# Shaping a nanobody against the ribonuclease P protein

The target is the protein component of ribonuclease P from Pseudomonadota, and the binder is a nanobody. Every structure and outcome here comes from computation, not laboratory measurement.

Target sequence: MHSLPRNCRLHKATEFAAIINLKYQVSGDLIQIYMKPNRLGYARLGLIVSKKIERHAVKRNRIKRILRETFRRNRLNDQTNEIDWVIRLRRSVAKNESIKLATETRLLMLQLQQCHG

Starting nanobody: EVQLVESGGGVVQPGGSLRLSCAASGFIFTRYLMYWYRQAAGIERELIASINSSGNAVYVDSVKGRFTISRDNSENTMYLQMNSLRAEDTGLYYCAASELGRGSDSTEPTKHYWGQGTLVTVSS

Predicted starting complex, target first:
């Protein structure tokens, strides 16, 4: 199992804001997903897992690992890989909900990819 | 006012079939991603299938090949055809919807609307 490369992670607040403000988005039960086309030839991921939603750092890190792994496994062909993604957690995720989080993330990312204009 | 009304639930034997419907109103149907979630007893709701306005469907592995999601944009209705039903498919099935793409409220997340649920029981 390989971790998500660092160049595929969003770091700057201005990058997050640009993606969120484009408002290509959808909400599921657990997460909100935003996307923005890019011209980099690969996909990037930013995560918003706030202390307000989950106060325990260990649990926040577990949630981030699940989302990054789901993103890594969901990367497809080059045409669909030119997207910057932001995933915001909407509510805390119990340990027995890890598969639910991954499943919702995968399905919503696929649906947004199919509807990018 | 947004309304999502499920129907078609019932009791069926293992291996049987059911067709669920979700009638939608109060929004422009073709702007919305439509979903089926299910909730087994003692478990949180899980997304099992989704379909966009162009008819492209995505499924979880446990229902792929057995369930078919579809939509009729002229009737504002989504369907779930469930074949080869198993005991583990028992649960409440919820229709859900959220606007795909740009919403009108720039400061708020898009809303995720829920139906009331329809019960499916698979038992001998």
């Amino acid at each position: 199992m390989h971790s998500l490369p660092r160049n595929c992670r969003l770091h700057k607040a201005t990058e997050f804001a640009a993606i969120i403000n484009l408002k290509y988005q959808v909400s599921g039960d657990l997460i909100q997903i935003y996307m923005k086309p890019n011209r980099l030839g690969y996909a990037r991921l930013g995560l918003i897992v706030s202390k307000k939603i989950e106060r325990h750092a260990v649990k926040r890190n577990r949630i981030k690992r699940i989302l990054r792994e789901t993103f890594r496994r969901n990367r497809l062909n080059d045409q669909t890989n030119e997207i910057d993604w932001v995933i915001r957690l909407r509510r805390s995720v119990a340990k027995n909900e890890s598969i639910k989080l991954a499943t919702e993330t995968r399905l919503l990312m696929l649906q947004l990819q199919q509807c990018h204009g | 006012e947004v309304q999502l009304v499920e129907s078609g639930g019932g009791v069926v034997q293992p291996g049987g079939s059911l067709r669920l419907s979700c009638a939608a109103s109060g929004f422009i149907f073709t702007r919305y991603l439509m979903y089926w979630y299910r909730q087994a007893a003692g478990i949180e709701r899980e997304l099992i299938a989704s379909i966009n306005s162009s008819g492209n469907a995505v499924y979880v592995d446990s229902v792929k090949g057995r369930f078919t999601i579809s939509r009729d944009n002229s009737e504002n209705t989504m369907y779930l055809q469930m074949n080869s039903l198993r005991a583990e498919d028992t649960g409440l099935y919820y229709c859900a919807a959220s606007e795909l793409g740009r919403g009108s409220d720039s400061t708020e997340p898009t809303k995720h609307y829920w139906g009331q649920g329809t019960l499916v029981t698979v038992s001998s």

Numbering is sequential along each chain, with no antibody scheme.

The starting nanobody covers neighbouring patches of the target. Its CDR3 loop follows the target strand from Lys23 to Ser27, while CDR2 meets a helix around Gln111. Nanobody Tyr35 and Tyr37 bridge the patches. Each step tries one swap on the working design, the best variant so far.

## 1. Serine 98 to glutamate

In CDR3, Ser98 hydrogen-bonds to the backbone of target Ser27. With glutamate, predicted affinity decreases sharply. No reliable pose emerges, perhaps because a longer, charged side chain cannot fit against the strand.

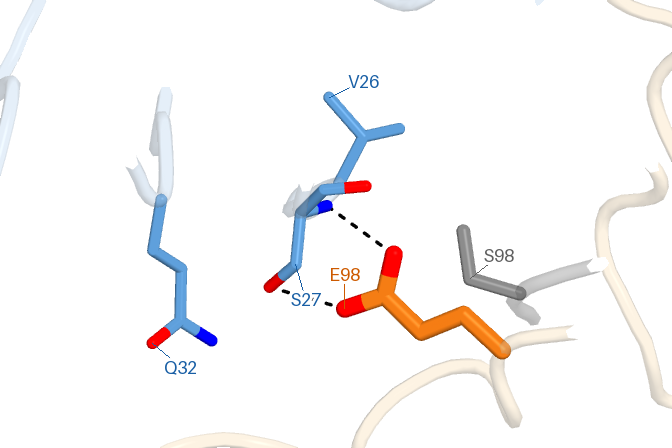
Serine 98 (gray, old) to glutamate (orange, new), with target Val26, Ser27 and Gln32 in blue. Each close-up shows one of several predicted models, with close polar atoms joined by dashes; the text goes by what most predictions agree on, which may be fewer bonds.

## 2. Arginine 102 to tyrosine

Arg102 in CDR3 grazes target Leu22 and Lys23. The swap leaves predicted affinity about the same, so arginine stays. Tyrosine only brushes target Lys23 and Gln25, suggesting that neither side chain contributes much here.

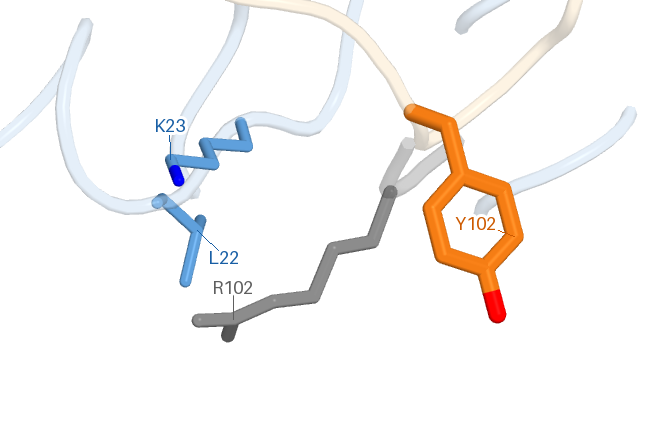
Arginine 102 to tyrosine, beside target Leu22 and Lys23.

## 3. Glutamate 99 to aspartate

Glu99 in CDR3 has only marginal contact with target Gln25 and Val26. The modelled interaction gets weaker when it is shortened. The variant cannot be placed with confidence, but the result suggests that negative charge alone is not enough.

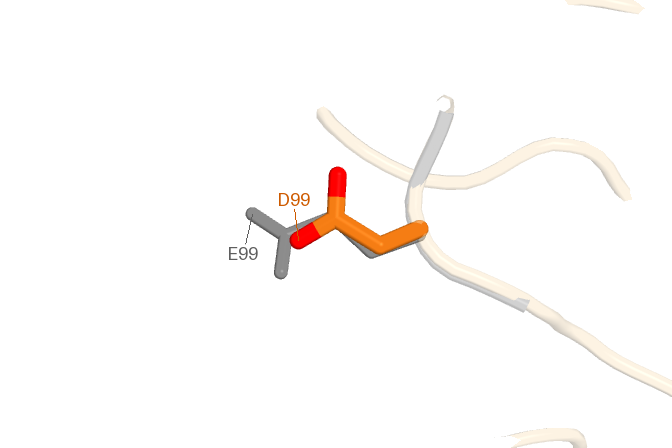
Glutamate 99 to aspartate, overlaid on the earlier pose, with no target residue close enough to draw.

## 4. Serine 98 to arginine

This swap puts a long, positive side chain where Ser98 bonds to the backbone of target Ser27. It is expected to hurt badly, and the pose becomes uncertain. Since both charges fare poorly, size may be the shared problem.

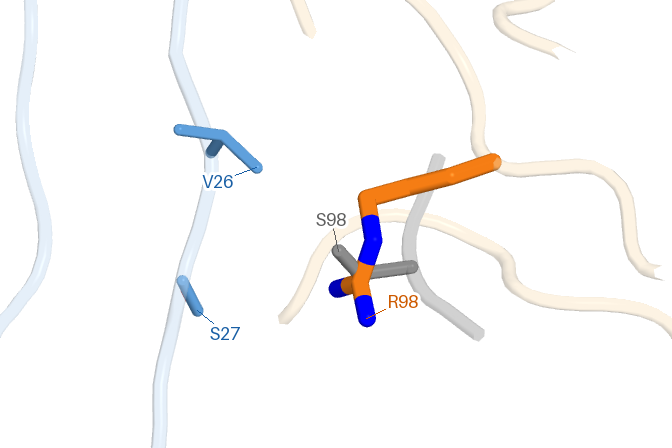
Serine 98 to arginine, near target Val26 and Ser27.

## 5. Aspartate 105 to tyrosine

Asp105 in CDR3 lightly touches target Lys23. Predicted affinity is lower with tyrosine. There is no dependable pose to inspect, though losing an acid near a lysine could matter.

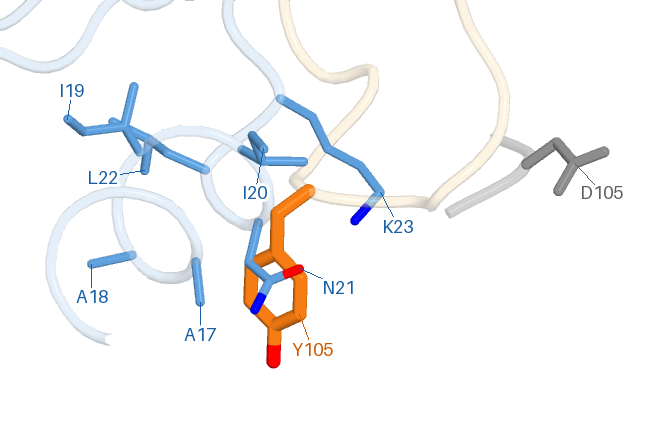
Aspartate 105 to tyrosine, overlaid on the earlier pose, with target Ala17 through Lys23.

## 6. Glycine 101 to phenylalanine

Gly101 in CDR3 makes a backbone-to-backbone hydrogen bond with target Gln25. Adding the ring barely changes predicted affinity, and the swap is not kept. The bond survives, and nanobody Leu33 and Leu47 gain contacts with target Val26 and Leu108, respectively. The ring itself seems to find nothing to rest on.

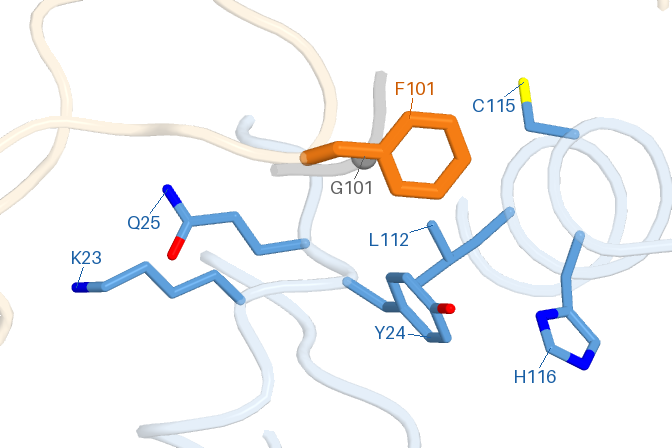
Glycine 101 to phenylalanine, with target Lys23 to Gln25, Leu112, Cys115 and His116.

## 7. Glycine 101 to leucine

The same glycine, bonded through its backbone to target Gln25, now gains an aliphatic side chain. The modelled interface improves, and Leu101 joins the working design.

Leucine keeps the bond and also lies against Gln25, packing that phenylalanine lacks and that may explain the gain. Nanobody Leu33 picks up target Val26, while nanobody Leu100 trades target Leu112 for Tyr24.

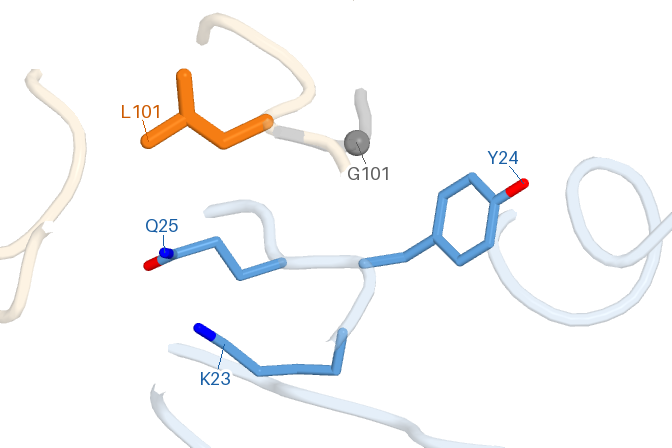
Glycine 101 to leucine, alongside target Lys23, Tyr24 and Gln25.

## 8. Isoleucine 51 to histidine

Ile51 in CDR2 scarcely reaches target Gln111. Histidine makes the modelled interaction far weaker, leaving no trustworthy pose. This position usually faces a nanobody's core, so a polar ring may disturb the support beneath CDR2.

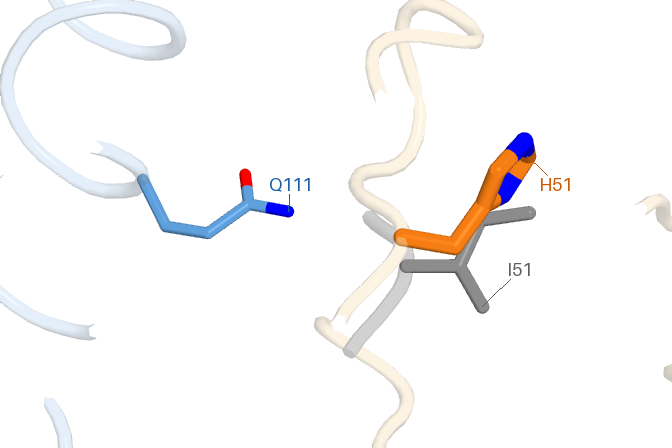
Isoleucine 51 to histidine, near target Gln111.

## 9. Leucine 101 to threonine

Nanobody Leu101 holds target Gln25 through both packing and a backbone bond. With threonine, the modelled interface deteriorates severely. A different hydrogen bond to Gln25 replaces both contacts, and nanobody Leu100 and His112 lose their packing against target Tyr24 and Ser27. Threonine branches right beside the backbone, which may pull the loop out of alignment.

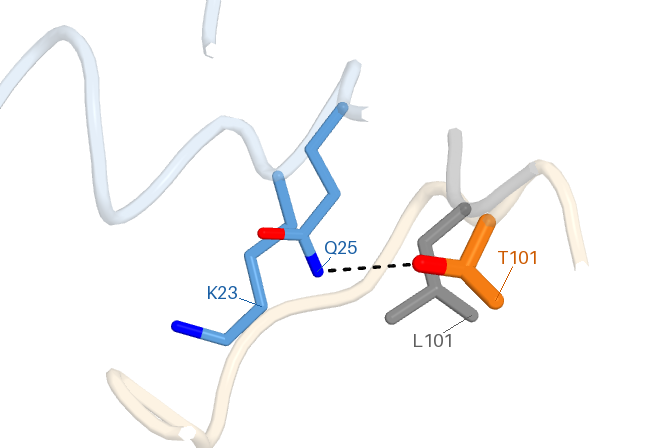
Leucine 101 to threonine, with target Lys23 and Gln25.

## 10. Serine 104 to tryptophan

Ser104 in CDR3 skims target Asn21 and Leu22. Predicted affinity decreases with tryptophan, which only grazes Asn21. At target Ser27, nanobody His112 gains a bond to the backbone and Ser98 loses its packing. The bulk probably shifts the loop without adding a useful surface.

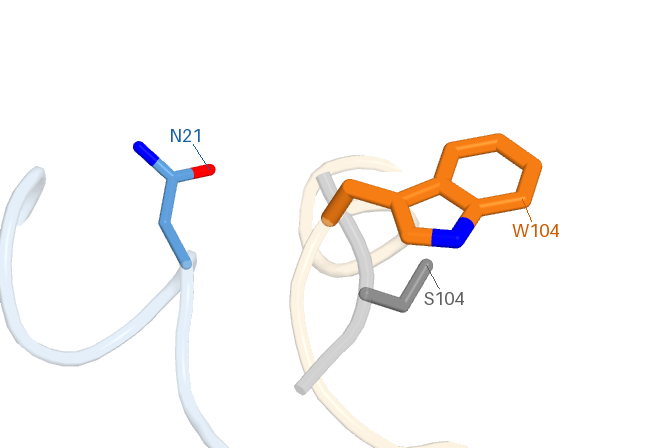
Serine 104 to tryptophan, beside target Asn21.

## 11. Asparagine 56 to leucine

Asn56 in CDR2 bonds through its backbone to target Gln111. Leucine here is expected to hurt. It keeps that bond and rests against target Gln114, but contacts shift elsewhere. Among them, nanobody Leu100 replaces Leu33 on target Val26, and nanobody Arg45 loses its backbone bond to target Lys100. These rearrangements may outweigh the local gain.

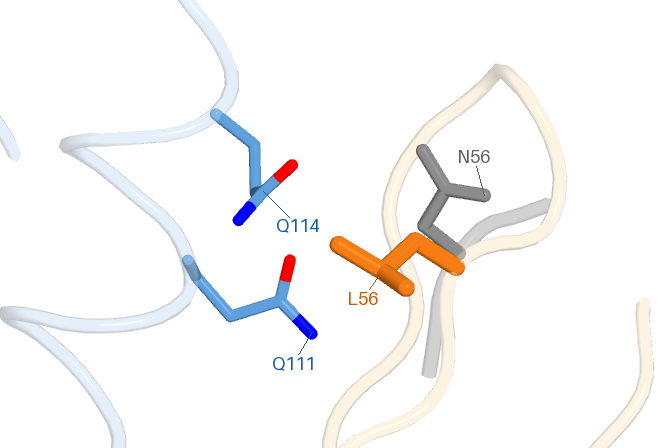
Asparagine 56 to leucine, with target Gln111 and Gln114.

## 12. Serine 98 to asparagine

In the working design, Ser98 both nestles against target Ser27 and bonds to its backbone. The modelled interaction gets weaker with asparagine. It adds a hydrogen bond to Ser27, yet nanobody Leu101 loses its backbone pairing with target Gln25, and packing is lost at target Tyr24 and Gln25. Nanobody Lys64 also approaches the like-charged target Arg106. Even a neutral residue seems too large for serine's place.

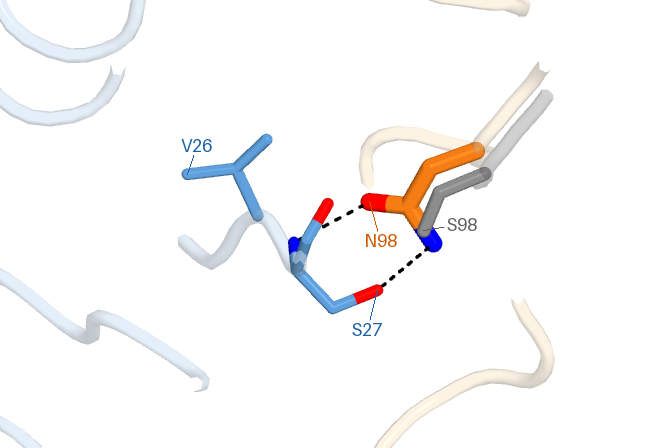
Serine 98 to asparagine, near target Val26 and Ser27.

## 13. Asparagine 52 to leucine

Asn52 in CDR2 sits just within reach of target Gln111, Gln114 and Cys115. Predicted affinity increases, and Leu52 is carried forward.

Leucine settles against those same helix residues, probably because a nonpolar side chain suits the cysteine and the glutamines' carbon stems. Among other shifts, nanobody Ile51 takes over from Ser50 in making a backbone bond to target Gln111, and nanobody Thr107 gains backbone bonds to target Tyr34 and Arg88.

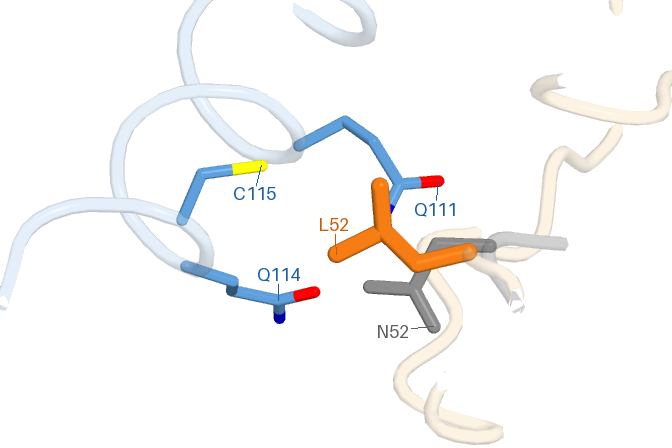
Asparagine 52 to leucine, with target Gln111, Gln114 and Cys115.

## 14. Alanine 57 to histidine

Ala57 in CDR2 brushes target Gln111 and Gln114. Predicted affinity holds roughly level, so alanine remains. Histidine makes only glancing contact with target Leu107, and the nanobody adopts a different pose, making the local effect hard to judge.

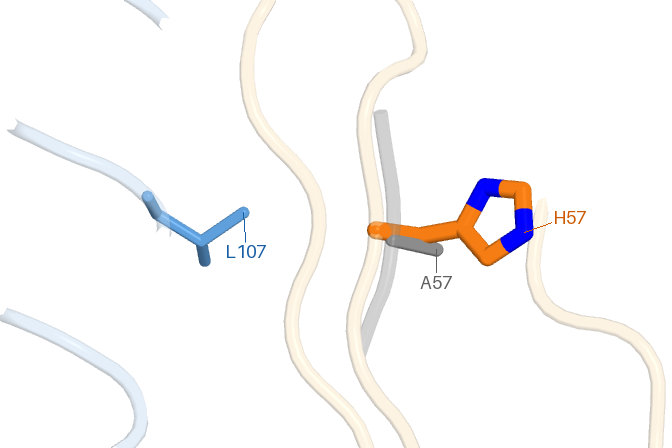
Alanine 57 to histidine near target Leu107, with the old binder overlaid on the new pose.

## 15. Glutamate 99 to tryptophan

Nanobody Glu99 still lies at the fringe of target Gln25 and Val26. Predicted affinity is far lower after the swap. Tryptophan finds no consistent partner, nanobody Leu100 and Arg102 lose target Tyr24, and Leu101 loses its backbone bond to target Gln25. Together with the aspartate result, this suggests that glutamate helps shape CDR3.

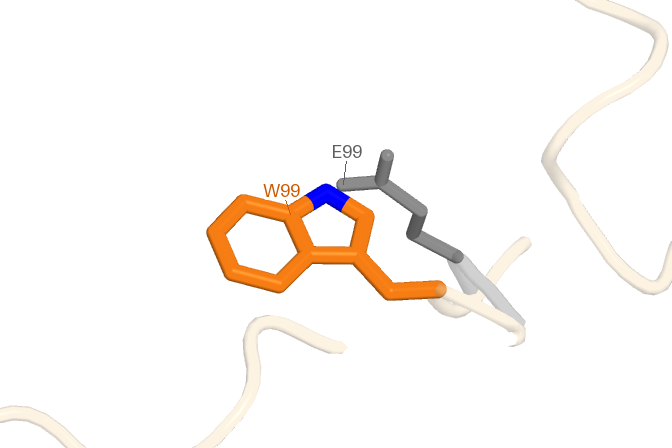
Glutamate 99 to tryptophan, with no target residue near enough to show.

## 16. Aspartate 105 to glutamate

Nanobody Asp105 now grazes target Asn21. The modelled interaction gets stronger with the longer acid, and the working design takes Glu105. It also only grazes Asn21, so the contacts do not explain the gain.

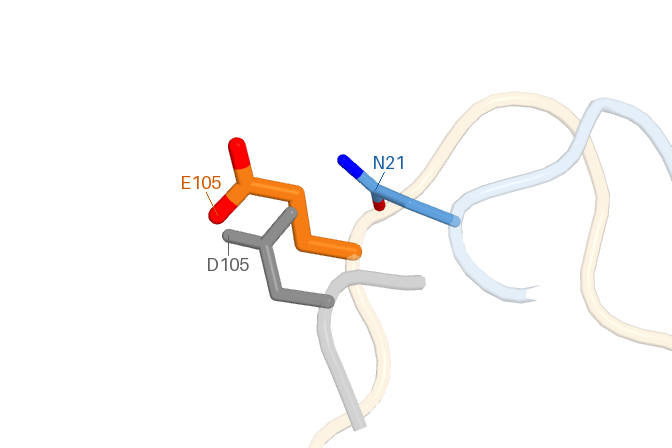
Aspartate 105 to glutamate, beside target Asn21.

## What this target wants

The best design carries asparagine 52 to leucine, glycine 101 to leucine and aspartate 105 to glutamate. Its predicted affinity is far higher than the starting design's, and its interface is modelled with confidence.

Final sequence: EVQLVESGGGVVQPGGSLRLSCAASGFIFTRYLMYWYRQAAGIERELIASILSSGNAVYVDSVKGRFTISRDNSENTMYLQMNSLRAEDTGLYYCAASELLRGSESTEPTKHYWGQGTLVTVSS

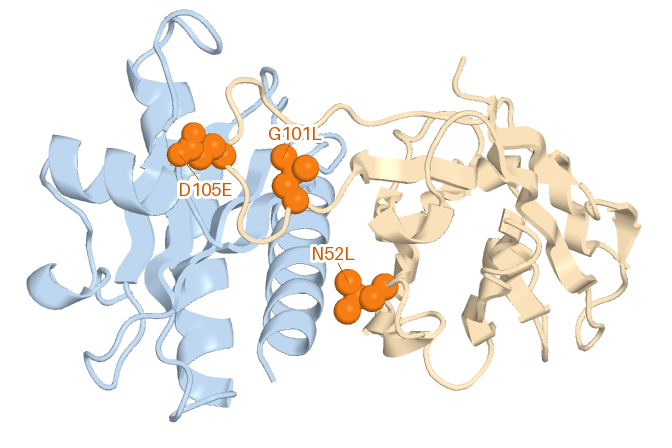
The final complex, with the target pale blue, the binder pale orange and the changed side chains as orange spheres.

Along the target strand, the predictions favor a CDR3 that pairs backbones with Lys23 and Gln25. That goes with a small serine at nanobody position 98, against target Ser27, and leucine at 101, against target Gln25. Nanobody Leu100 and Arg102 cover target Tyr24.

On the helix, they favor nonpolar packing from nanobody Leu47, Leu52 and Val58, alongside CDR2 hydrogen bonds to target Gln111. Nanobody Tyr35 and Tyr37 link the patches, though like Leu47 and Val58 they are never varied.

Elsewhere in the nanobody, the predictions prefer isoleucine at 51 and glutamate at 99 and 105, despite their scant target contact. They argue against larger residues at 98, threonine at 101, leucine at 56, and bulky aromatics at 99, 104 or 105.